Side-chain replacements in an antibody Fv against a DUF5666 protein

The starting design is an antibody Fv, with paired heavy and light variable domains, set against a DUF5666 domain-containing protein from unclassified Acidobacteriota. Every structure and binding outcome here comes from computational prediction, not measurement. Residues are numbered sequentially along each chain, not by an antibody scheme.

Target: MRGQLLALAMAVIGATTAAQAHHSFAAFYHESQSTSIEGQVVEFQFRAPHAMLLVSARTPEGRMETYAAEWANPRRLGNQGINKDTLKPGDTVVVTGSPGRTASEYKIHLKGIRRASDGWSWGGGRR

Starting design: VH: QITLKESGPTLVKPTQTLTLTCTFSGFSLLLIFLNVSWIRQPPGKALEWLALIFLFDYEYNNPSLKSRLTVTKDTSKNQVVLTMTNMDPVDTATYYCARTGNNNGFEYWGQGTLVTVSS VL: DIQMTQSPSSLSTSVGDRVTITCRASQGIDDYLAWYQQKPGKAPKLLIYEAKKLQSGVASRFSGSGSGTDFTFTISSLQPEDVATYFCQQNLEVPLTFGQGTKLEIK

Here is the predicted structure of the unmutated complex.
Amino acid sequence: MRGQLLALAMAVIGATTAAQAHHSFAAFYHESQSTSIEGQVVEFQFRAPHAMLLVSARTPEGRMETYAAEWANPRRLGNQGINKDTLKPGDTVVVTGSPGRTASEYKIHLKGIRRASDGWSWGGGRR
Amino acid sequence: QITLKESGPTLVKPTQTLTLTCTFSGFSLLLIFLNVSWIRQPPGKALEWLALIFLFDYEYNNPSLKSRLTVTKDTSKNQVVLTMTNMDPVDTATYYCARTGNNNGFEYWGQGTLVTVSS
Amino acid sequence: DIQMTQSPSSLSTSVGDRVTITCRASQGIDDYLAWYQQKPGKAPKLLIYEAKKLQSGVASRFSGSGSGTDFTFTISSLQPEDVATYFCQQNLEVPLTFGQGTKLEIK
């Protein structure tokens, strides 16, 4: 977890940001950690640059919050059979991924998802 | 009611840095995940997407201009800022900020601001 | 990068006529295509999203069709207020790209 110290992440980001479109997950997420949230889809934004899933879920403290689950680019997801209709508001999902470095932003780097209604899933090749 | 408005200089000299601000009302940059773009249009020409900023202040820039563009977000002022370095007369254009709505198109546009680059 | 090529570049026709504008993407974009109307001195206005879906508040004479690489925008019966430039735009990948536009005029 603390193996990705902010100073190390900042140095990596600083070295590559100008050349590589300034988006490194490690700069914004604790990529060595894994967490899960369970809740209802509020919105599924299937558009460039990354698909985003908003999920209403309970925090560990029991409060209801809207999490932003950042996924992947739409072309890559589309090649895997995912489209703008794969998830709809009201769907119950379990999202697994890396938590954001700023807890008050309620963000997760989506690495796995399961839809409760039919058991459809994506991901799960992560450790 | 959601509105966007561009503000900044209308005349800059070659080699100067342009700074444009998009100010939002009717929604908060903190409370929704935004895909806000800067788009320009030279007089009589096509629209050109310049850059966007979304979730966690990620910036994506048009590769043709990548070293010249910076986009930042100021959530306390409900603003997104475009900085474009080394301006040239070919950069004379109307500059828009635009945001997606609940669909996959730019539903909300500012009125645009014409920036003229000349000596 | 995905190039968007519109045809024709300009069009002059009569009130009441059917107008057709085409847009071709250099790579498949499924239905991630939008159509905009832009009147002189104004910002673009979204008319059609997801290739075929009419934006709220837009007149039903406007429509869109197509998927993949070939897309069509139609005005079923041209009205005087439809004099404008029309643009297609893909929103599947960055950089987001626009067609060069079609200027529509009335004879």

The Fv sits over the target loop running from Phe46 to His50. Heavy-chain Leu52, Phe54 and Tyr60, in CDR-H2, gather around target Pro49 along with light-chain Val94. Heavy-chain Asn35 hydrogen-bonds to the backbone of target Ala48, while heavy-chain Thr100 and Asn104 lie against target Arg47. On the neighbouring strands, heavy-chain Phe33 covers target Leu54 and Ala68, and heavy-chain Leu55 and Tyr58 meet target Glu70. Light-chain Tyr32 rests on target Phe46, and light-chain Asp31 and Glu93 form salt bridges with target Lys84 and Arg75, respectively.

Each step makes one replacement in the reference, meaning the best design so far, and is compared with it. The starting design is the first reference.

Step 1. Light-chain Tyr32 to Phe, in CDR-L1, is expected to give a stronger binder. The ring stays on target Phe46 and now also reaches target Pro74, so losing the hydroxyl plausibly suits this nonpolar patch. The gain comes even though heavy-chain Tyr58 loses its hydrogen bond to target Glu70 and light-chain Lys53 ends up near the like charge of target Lys84. This design becomes the reference.

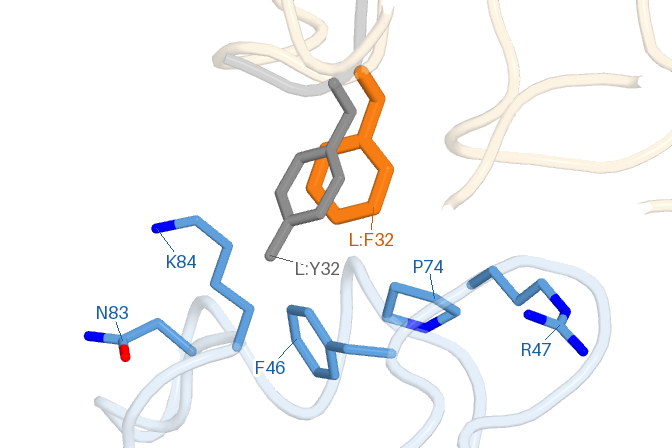
Light-chain Tyr32 to Phe, with the old side chain in gray, the new one in orange, and target residues including Phe46 and Pro74 in blue. Here and below, any dashes link polar atoms that lie close in one sampled model; the text follows the consensus of the predictions, so the two can differ.

Step 2. Light-chain Gly28 to Ala leaves predicted binding about the same. This CDR-L1 residue hydrogen-bonds to target Arg75 through its backbone, which alanine does too. Light-chain Lys53 is no longer close to target Lys84, with no evident benefit. The reference keeps glycine.

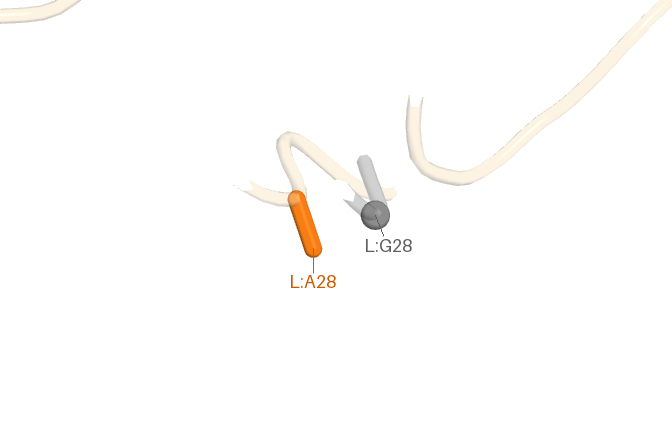
Light-chain Gly28 to Ala, with no target residue near enough to draw.

Step 3. With light-chain Lys53 to Pro, in CDR-L2, the design is expected to be neither a stronger nor a weaker binder. The lysine places a positive charge near target Lys84, whereas proline has no lasting contact with the target. The repulsion may simply be mild, as it often is between flexible surface lysines. Proline is not carried forward.

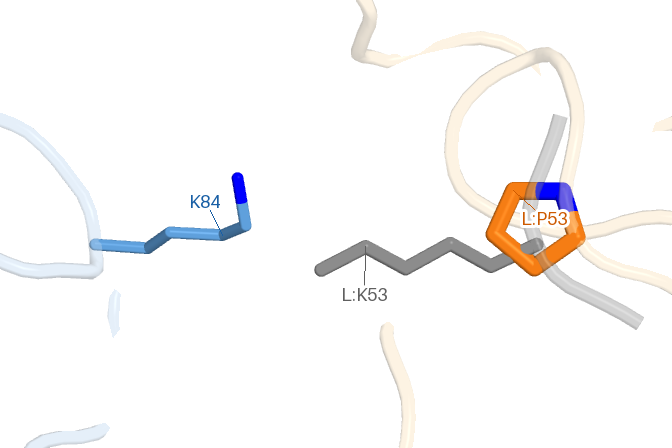
Light-chain Lys53 to Pro beside target Lys84.

Step 4. Heavy-chain Asp57 to Val is expected to bind much as the reference does. The aspartate, in CDR-H2, has no stable partner on the target, while valine lies against target Phe28. Heavy-chain Phe54 also reaches target His50, and heavy-chain Tyr58 recovers its hydrogen bond to target Glu70. These contacts look helpful and do not explain the flat result. Aspartate stays.

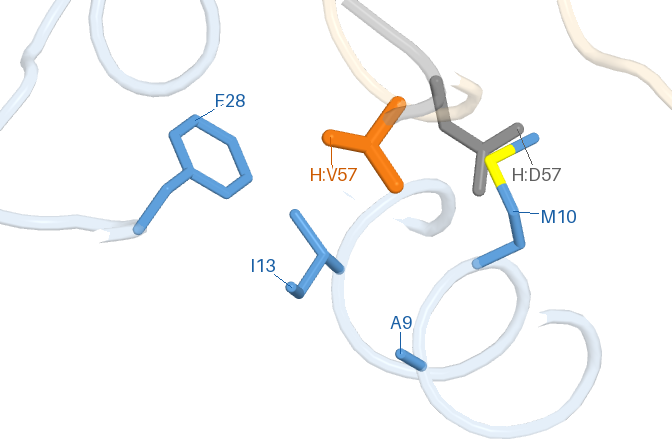
Heavy-chain Asp57 to Val, with the old binder laid onto the new pose, near target Ala9, Met10, Ile13 and Phe28.

Step 5. A weaker binder is expected from heavy-chain Leu52 to Tyr. Both side chains sit against target Pro49, but with tyrosine present, heavy-chain Tyr58 no longer rests on target Glu70. The larger, stiffer ring probably crowds this spot and unsettles its CDR-H2 neighbours. The reference retains leucine.

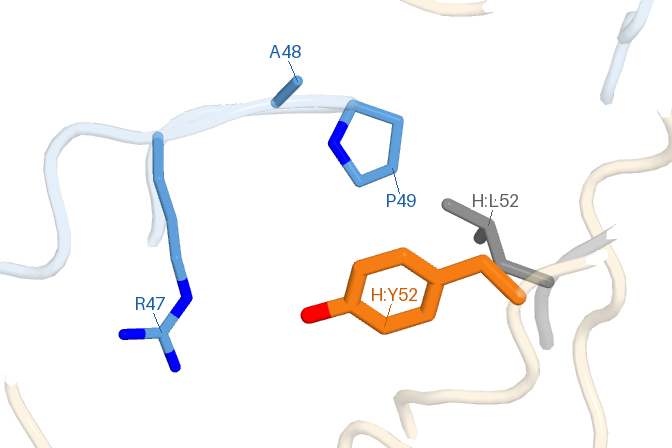
Heavy-chain Leu52 to Tyr, with target Arg47, Ala48 and Pro49.

Step 6. Heavy-chain Gly101 to Asn, in CDR-H3, makes no clear difference to expected binding. Either residue offers a backbone hydrogen bond to target Arg47. The adjacent heavy-chain Asn102 now touches and hydrogen-bonds to target Glu43, but such a polar contact may do little more than replace bonds to water. The replacement is set aside.

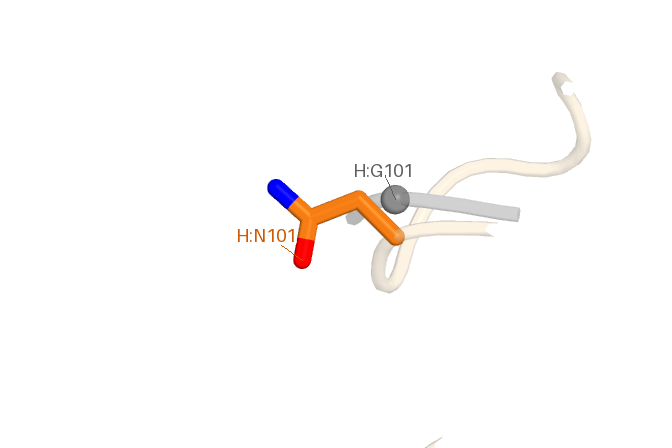
Heavy-chain Gly101 to Asn, with no target residue within drawing range.

Step 7. Changing heavy-chain Asn104 to Thr yields a binder of similar predicted strength. Asparagine hydrogen-bonds to the backbone of target Phe46 and lies along target Arg47, while the shorter threonine only grazes them. Those contacts apparently matter less than their central location suggests. The reference is unchanged.

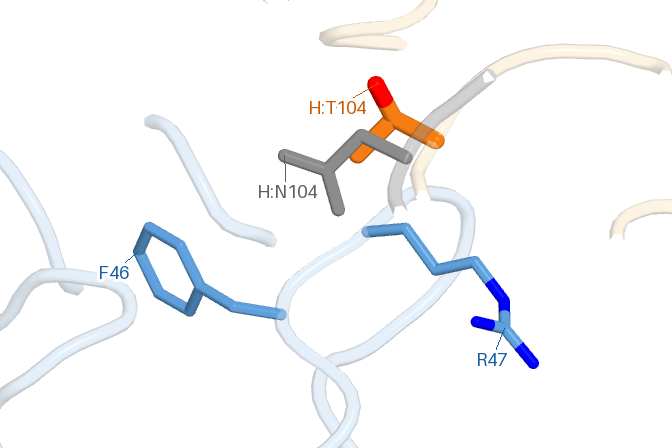
Heavy-chain Asn104 to Thr next to target Phe46 and Arg47.

Step 8. For heavy-chain Glu59 to His, the expectation is a binder about as strong as the reference. Glutamate only brushes target His23, and histidine finds no consistent contact. This CDR-H2 position seems to contribute little with either side chain, and glutamate remains.

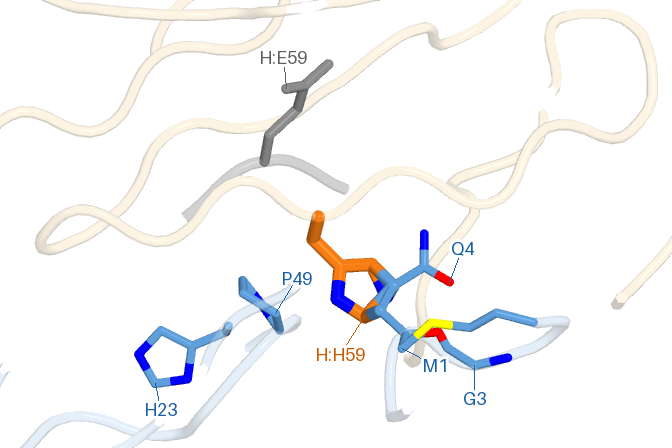
Heavy-chain Glu59 to His, with target residues including Gln4, His23 and Pro49.

Step 9. The design with light-chain Phe32 to Ser is expected to be a weaker binder. Phenylalanine spans target Phe46 and Pro74, but the small, polar serine holds neither, and the Fv shifts on the target. A new hydrogen bond between the backbones of light-chain Asn91 and target Ala48 does not make up the loss. Taken with step 1, this suggests that the patch suits a large, nonpolar ring. Phenylalanine is kept.

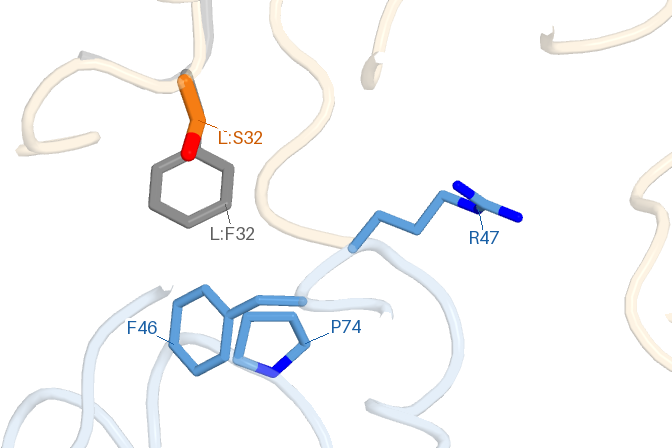
Light-chain Phe32 to Ser, with target Phe46, Arg47 and Pro74.

Step 10. Heavy-chain Phe54 to Leu is expected to make the Fv a weaker binder. In the reference the ring stretches across target Pro49, Met52 and Glu70, of which leucine reaches only Pro49. Heavy-chain Leu55 also comes off target Met52, although heavy-chain Tyr58 regains its hydrogen bond to target Glu70. Being hydrophobic seems insufficient here, and the breadth of the ring probably matters. The reference keeps phenylalanine.

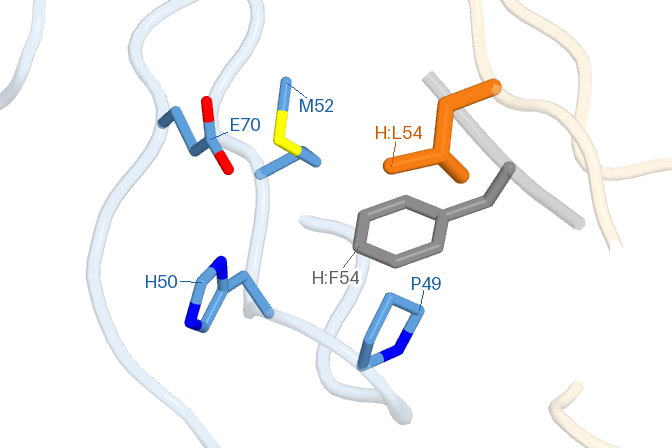
Heavy-chain Phe54 to Leu among target Pro49, His50, Met52 and Glu70.

Step 11. Predicted binding holds roughly level with heavy-chain Phe56 to Leu. In the reference this ring only skims target Lys107, and leucine makes no lasting contact, while heavy-chain Phe54 picks up target His50. The same chemical change as in step 10 is tolerated, presumably because this ring has little packing to lose. It is not adopted.

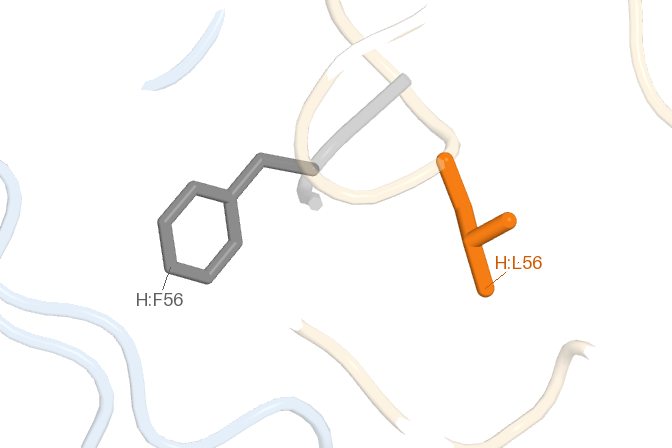
Heavy-chain Phe56 to Leu, with the old binder overlaid on the new pose and no target residue close enough to show.

Step 12. Light-chain Gln27 to Glu is expected to produce a comparable binder. A glancing contact with target Arg75 becomes a salt bridge. That arginine already pairs with light-chain Glu93 in the starting design, so another acidic partner may have little to add. Glutamine stays in the reference.

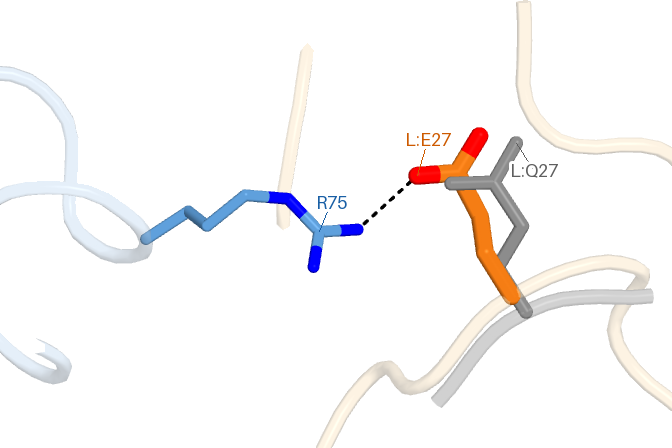
Light-chain Gln27 to Glu beside target Arg75.

Step 13. After light-chain Asn91 to Ile, in CDR-L3, expected binding is essentially unchanged. Both side chains make only marginal contact with target Ala48, so the added hydrophobic surface appears to go unused. The reference stands.

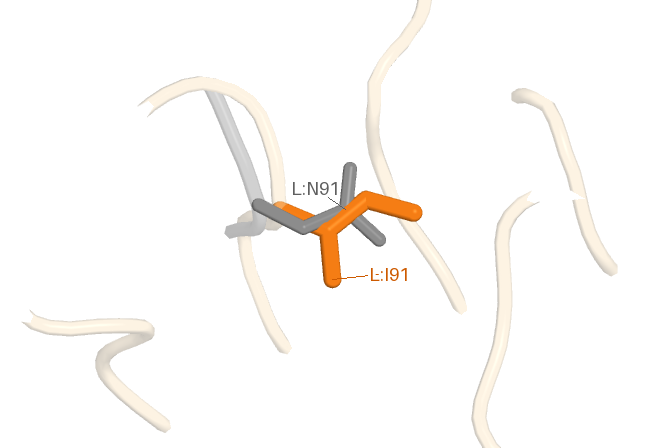
Light-chain Asn91 to Ile, with no target residue near enough to appear.

Step 14. Heavy-chain Leu52 to Trp is expected to give a far weaker binder. Leucine sits against target Pro49, but with tryptophan the Fv cannot be placed reliably on the target, so no new contacts can be read. The decline from leucine through tyrosine to tryptophan follows side-chain size, which suggests limited room beside the proline. Leucine is retained.

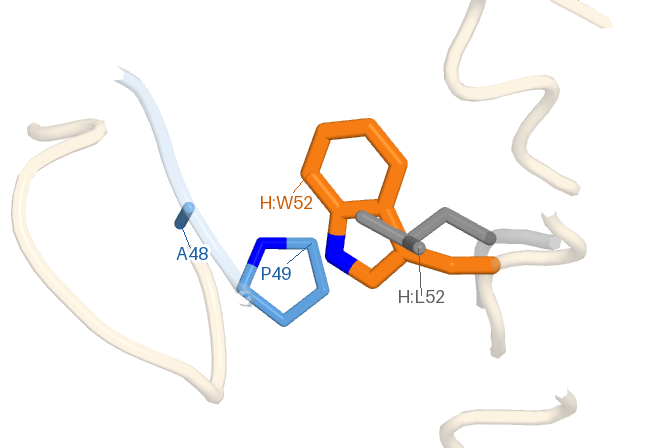
Heavy-chain Leu52 to Trp, with target Ala48 and Pro49.

Step 15. Light-chain Gly28 to Trp brings no appreciable change in predicted binding. The backbone hydrogen bond to target Arg75 persists, as it does with alanine. Elsewhere, heavy-chain Tyr60 loses a hydrogen bond to target His50, and light-chain Lys53 parts from target Lys84. Side-chain size seems unimportant at this position, where the backbone makes the contact. Glycine remains.

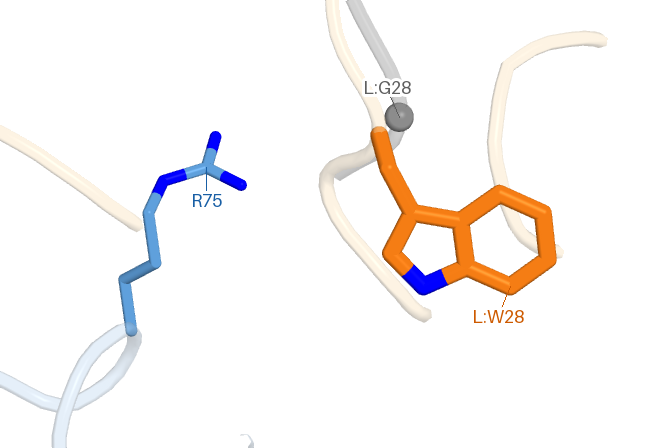
Light-chain Gly28 to Trp near target Arg75.

Step 16. With heavy-chain Tyr58 to Arg, the design is expected to be a far stronger binder. In the reference, tyrosine lies against target Phe28 and Glu70. Arginine keeps the Phe28 contact, reaches target His22 and forms a salt bridge with Glu70. Its neighbours also engage more of the target: heavy-chain Phe33 and Leu55 meet target Lys107, and heavy-chain Phe54 meets target His50, though heavy-chain Tyr60 loses its hydrogen bond to that histidine. The likely advantage is a long side chain that can lie along aromatic residues while bringing a positive charge to the glutamate. This design, which still carries light-chain Phe32, becomes the reference.

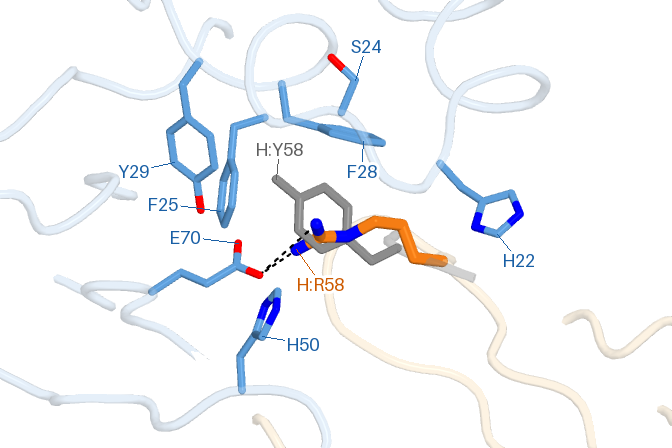
Heavy-chain Tyr58 to Arg, with target residues including His22, Phe28, His50 and Glu70.

Step 17. A far weaker binder is expected from heavy-chain Leu55 to Arg. Leucine nestles among target Met52, Glu70 and Lys107. Arginine instead touches target Ala68 and hydrogen-bonds to the backbone of target Glu105, forming no salt bridge with Glu70. Heavy-chain Phe33 comes away from target Ala68 and Lys107, and heavy-chain Phe56 from target Phe28. New hydrogen bonds from heavy-chain Arg58 to the backbone of target His23 and Ser24 do not compensate. A long, charged residue probably disrupts the nonpolar packing here and may sit poorly near target Lys107. The replacement is dropped.

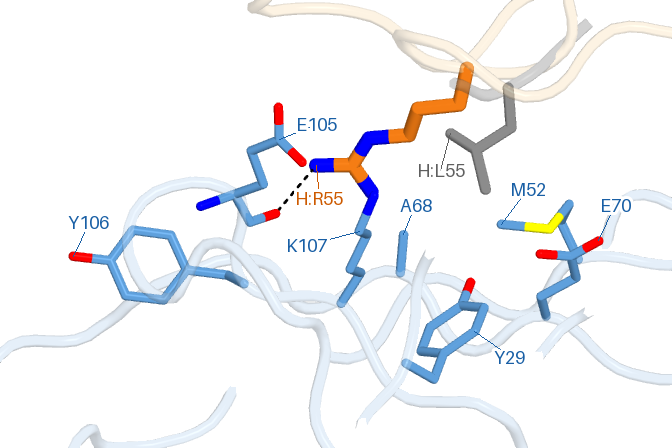
Heavy-chain Leu55 to Arg, with target residues including Met52, Ala68, Glu70, Glu105 and Lys107.

The best design overall is the reference from step 16, carrying light-chain Tyr32 to Phe and heavy-chain Tyr58 to Arg. It is expected to be a far stronger binder than the starting design, and its interface is predicted with confidence.

Final design: VH: QITLKESGPTLVKPTQTLTLTCTFSGFSLLLIFLNVSWIRQPPGKALEWLALIFLFDREYNNPSLKSRLTVTKDTSKNQVVLTMTNMDPVDTATYYCARTGNNNGFEYWGQGTLVTVSS VL: DIQMTQSPSSLSTSVGDRVTITCRASQGIDDFLAWYQQKPGKAPKLLIYEAKKLQSGVASRFSGSGSGTDFTFTISSLQPEDVATYFCQQNLEVPLTFGQGTKLEIK

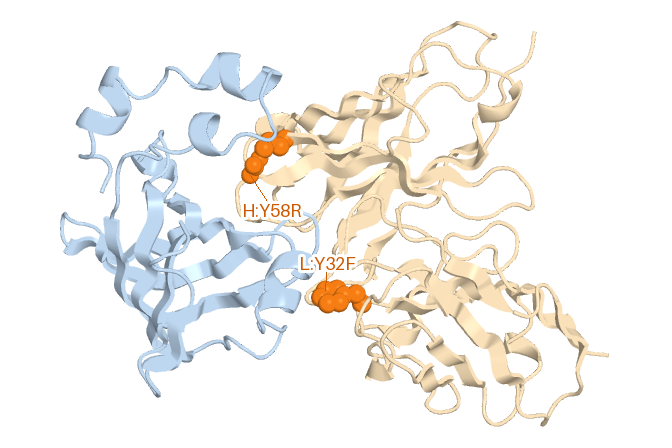
The whole final complex, with the target in pale blue, the binder in pale orange and the side chains that differ from the start as orange spheres.

Against this target, the predictions favor a closely fitted CDR-H2 with one well-placed positive charge. That means arginine at heavy-chain position 58, paired with target Glu70 and lying against target His22 and Phe28. Around it they favor a moderately sized leucine at heavy-chain 52 on target Pro49, a broad phenylalanine ring at heavy-chain 54 across target Pro49 and Met52, and a nonpolar leucine at heavy-chain 55 by target Met52 and Lys107. At light-chain 32 they prefer phenylalanine to either tyrosine or serine for covering target Phe46 and Pro74.

The predictions disfavor bulky rings at heavy-chain 52, arginine at heavy-chain 55, and loss of the ring at heavy-chain 54 or light-chain 32. They are largely indifferent to the other replacements tried, including those that add a salt bridge to target Arg75 or remove a like charge near target Lys84. A new contact alone is therefore a poor guide: the favored designs preserve the packing around target Phe46, Pro49 and Met52 while matching the charge of target Glu70.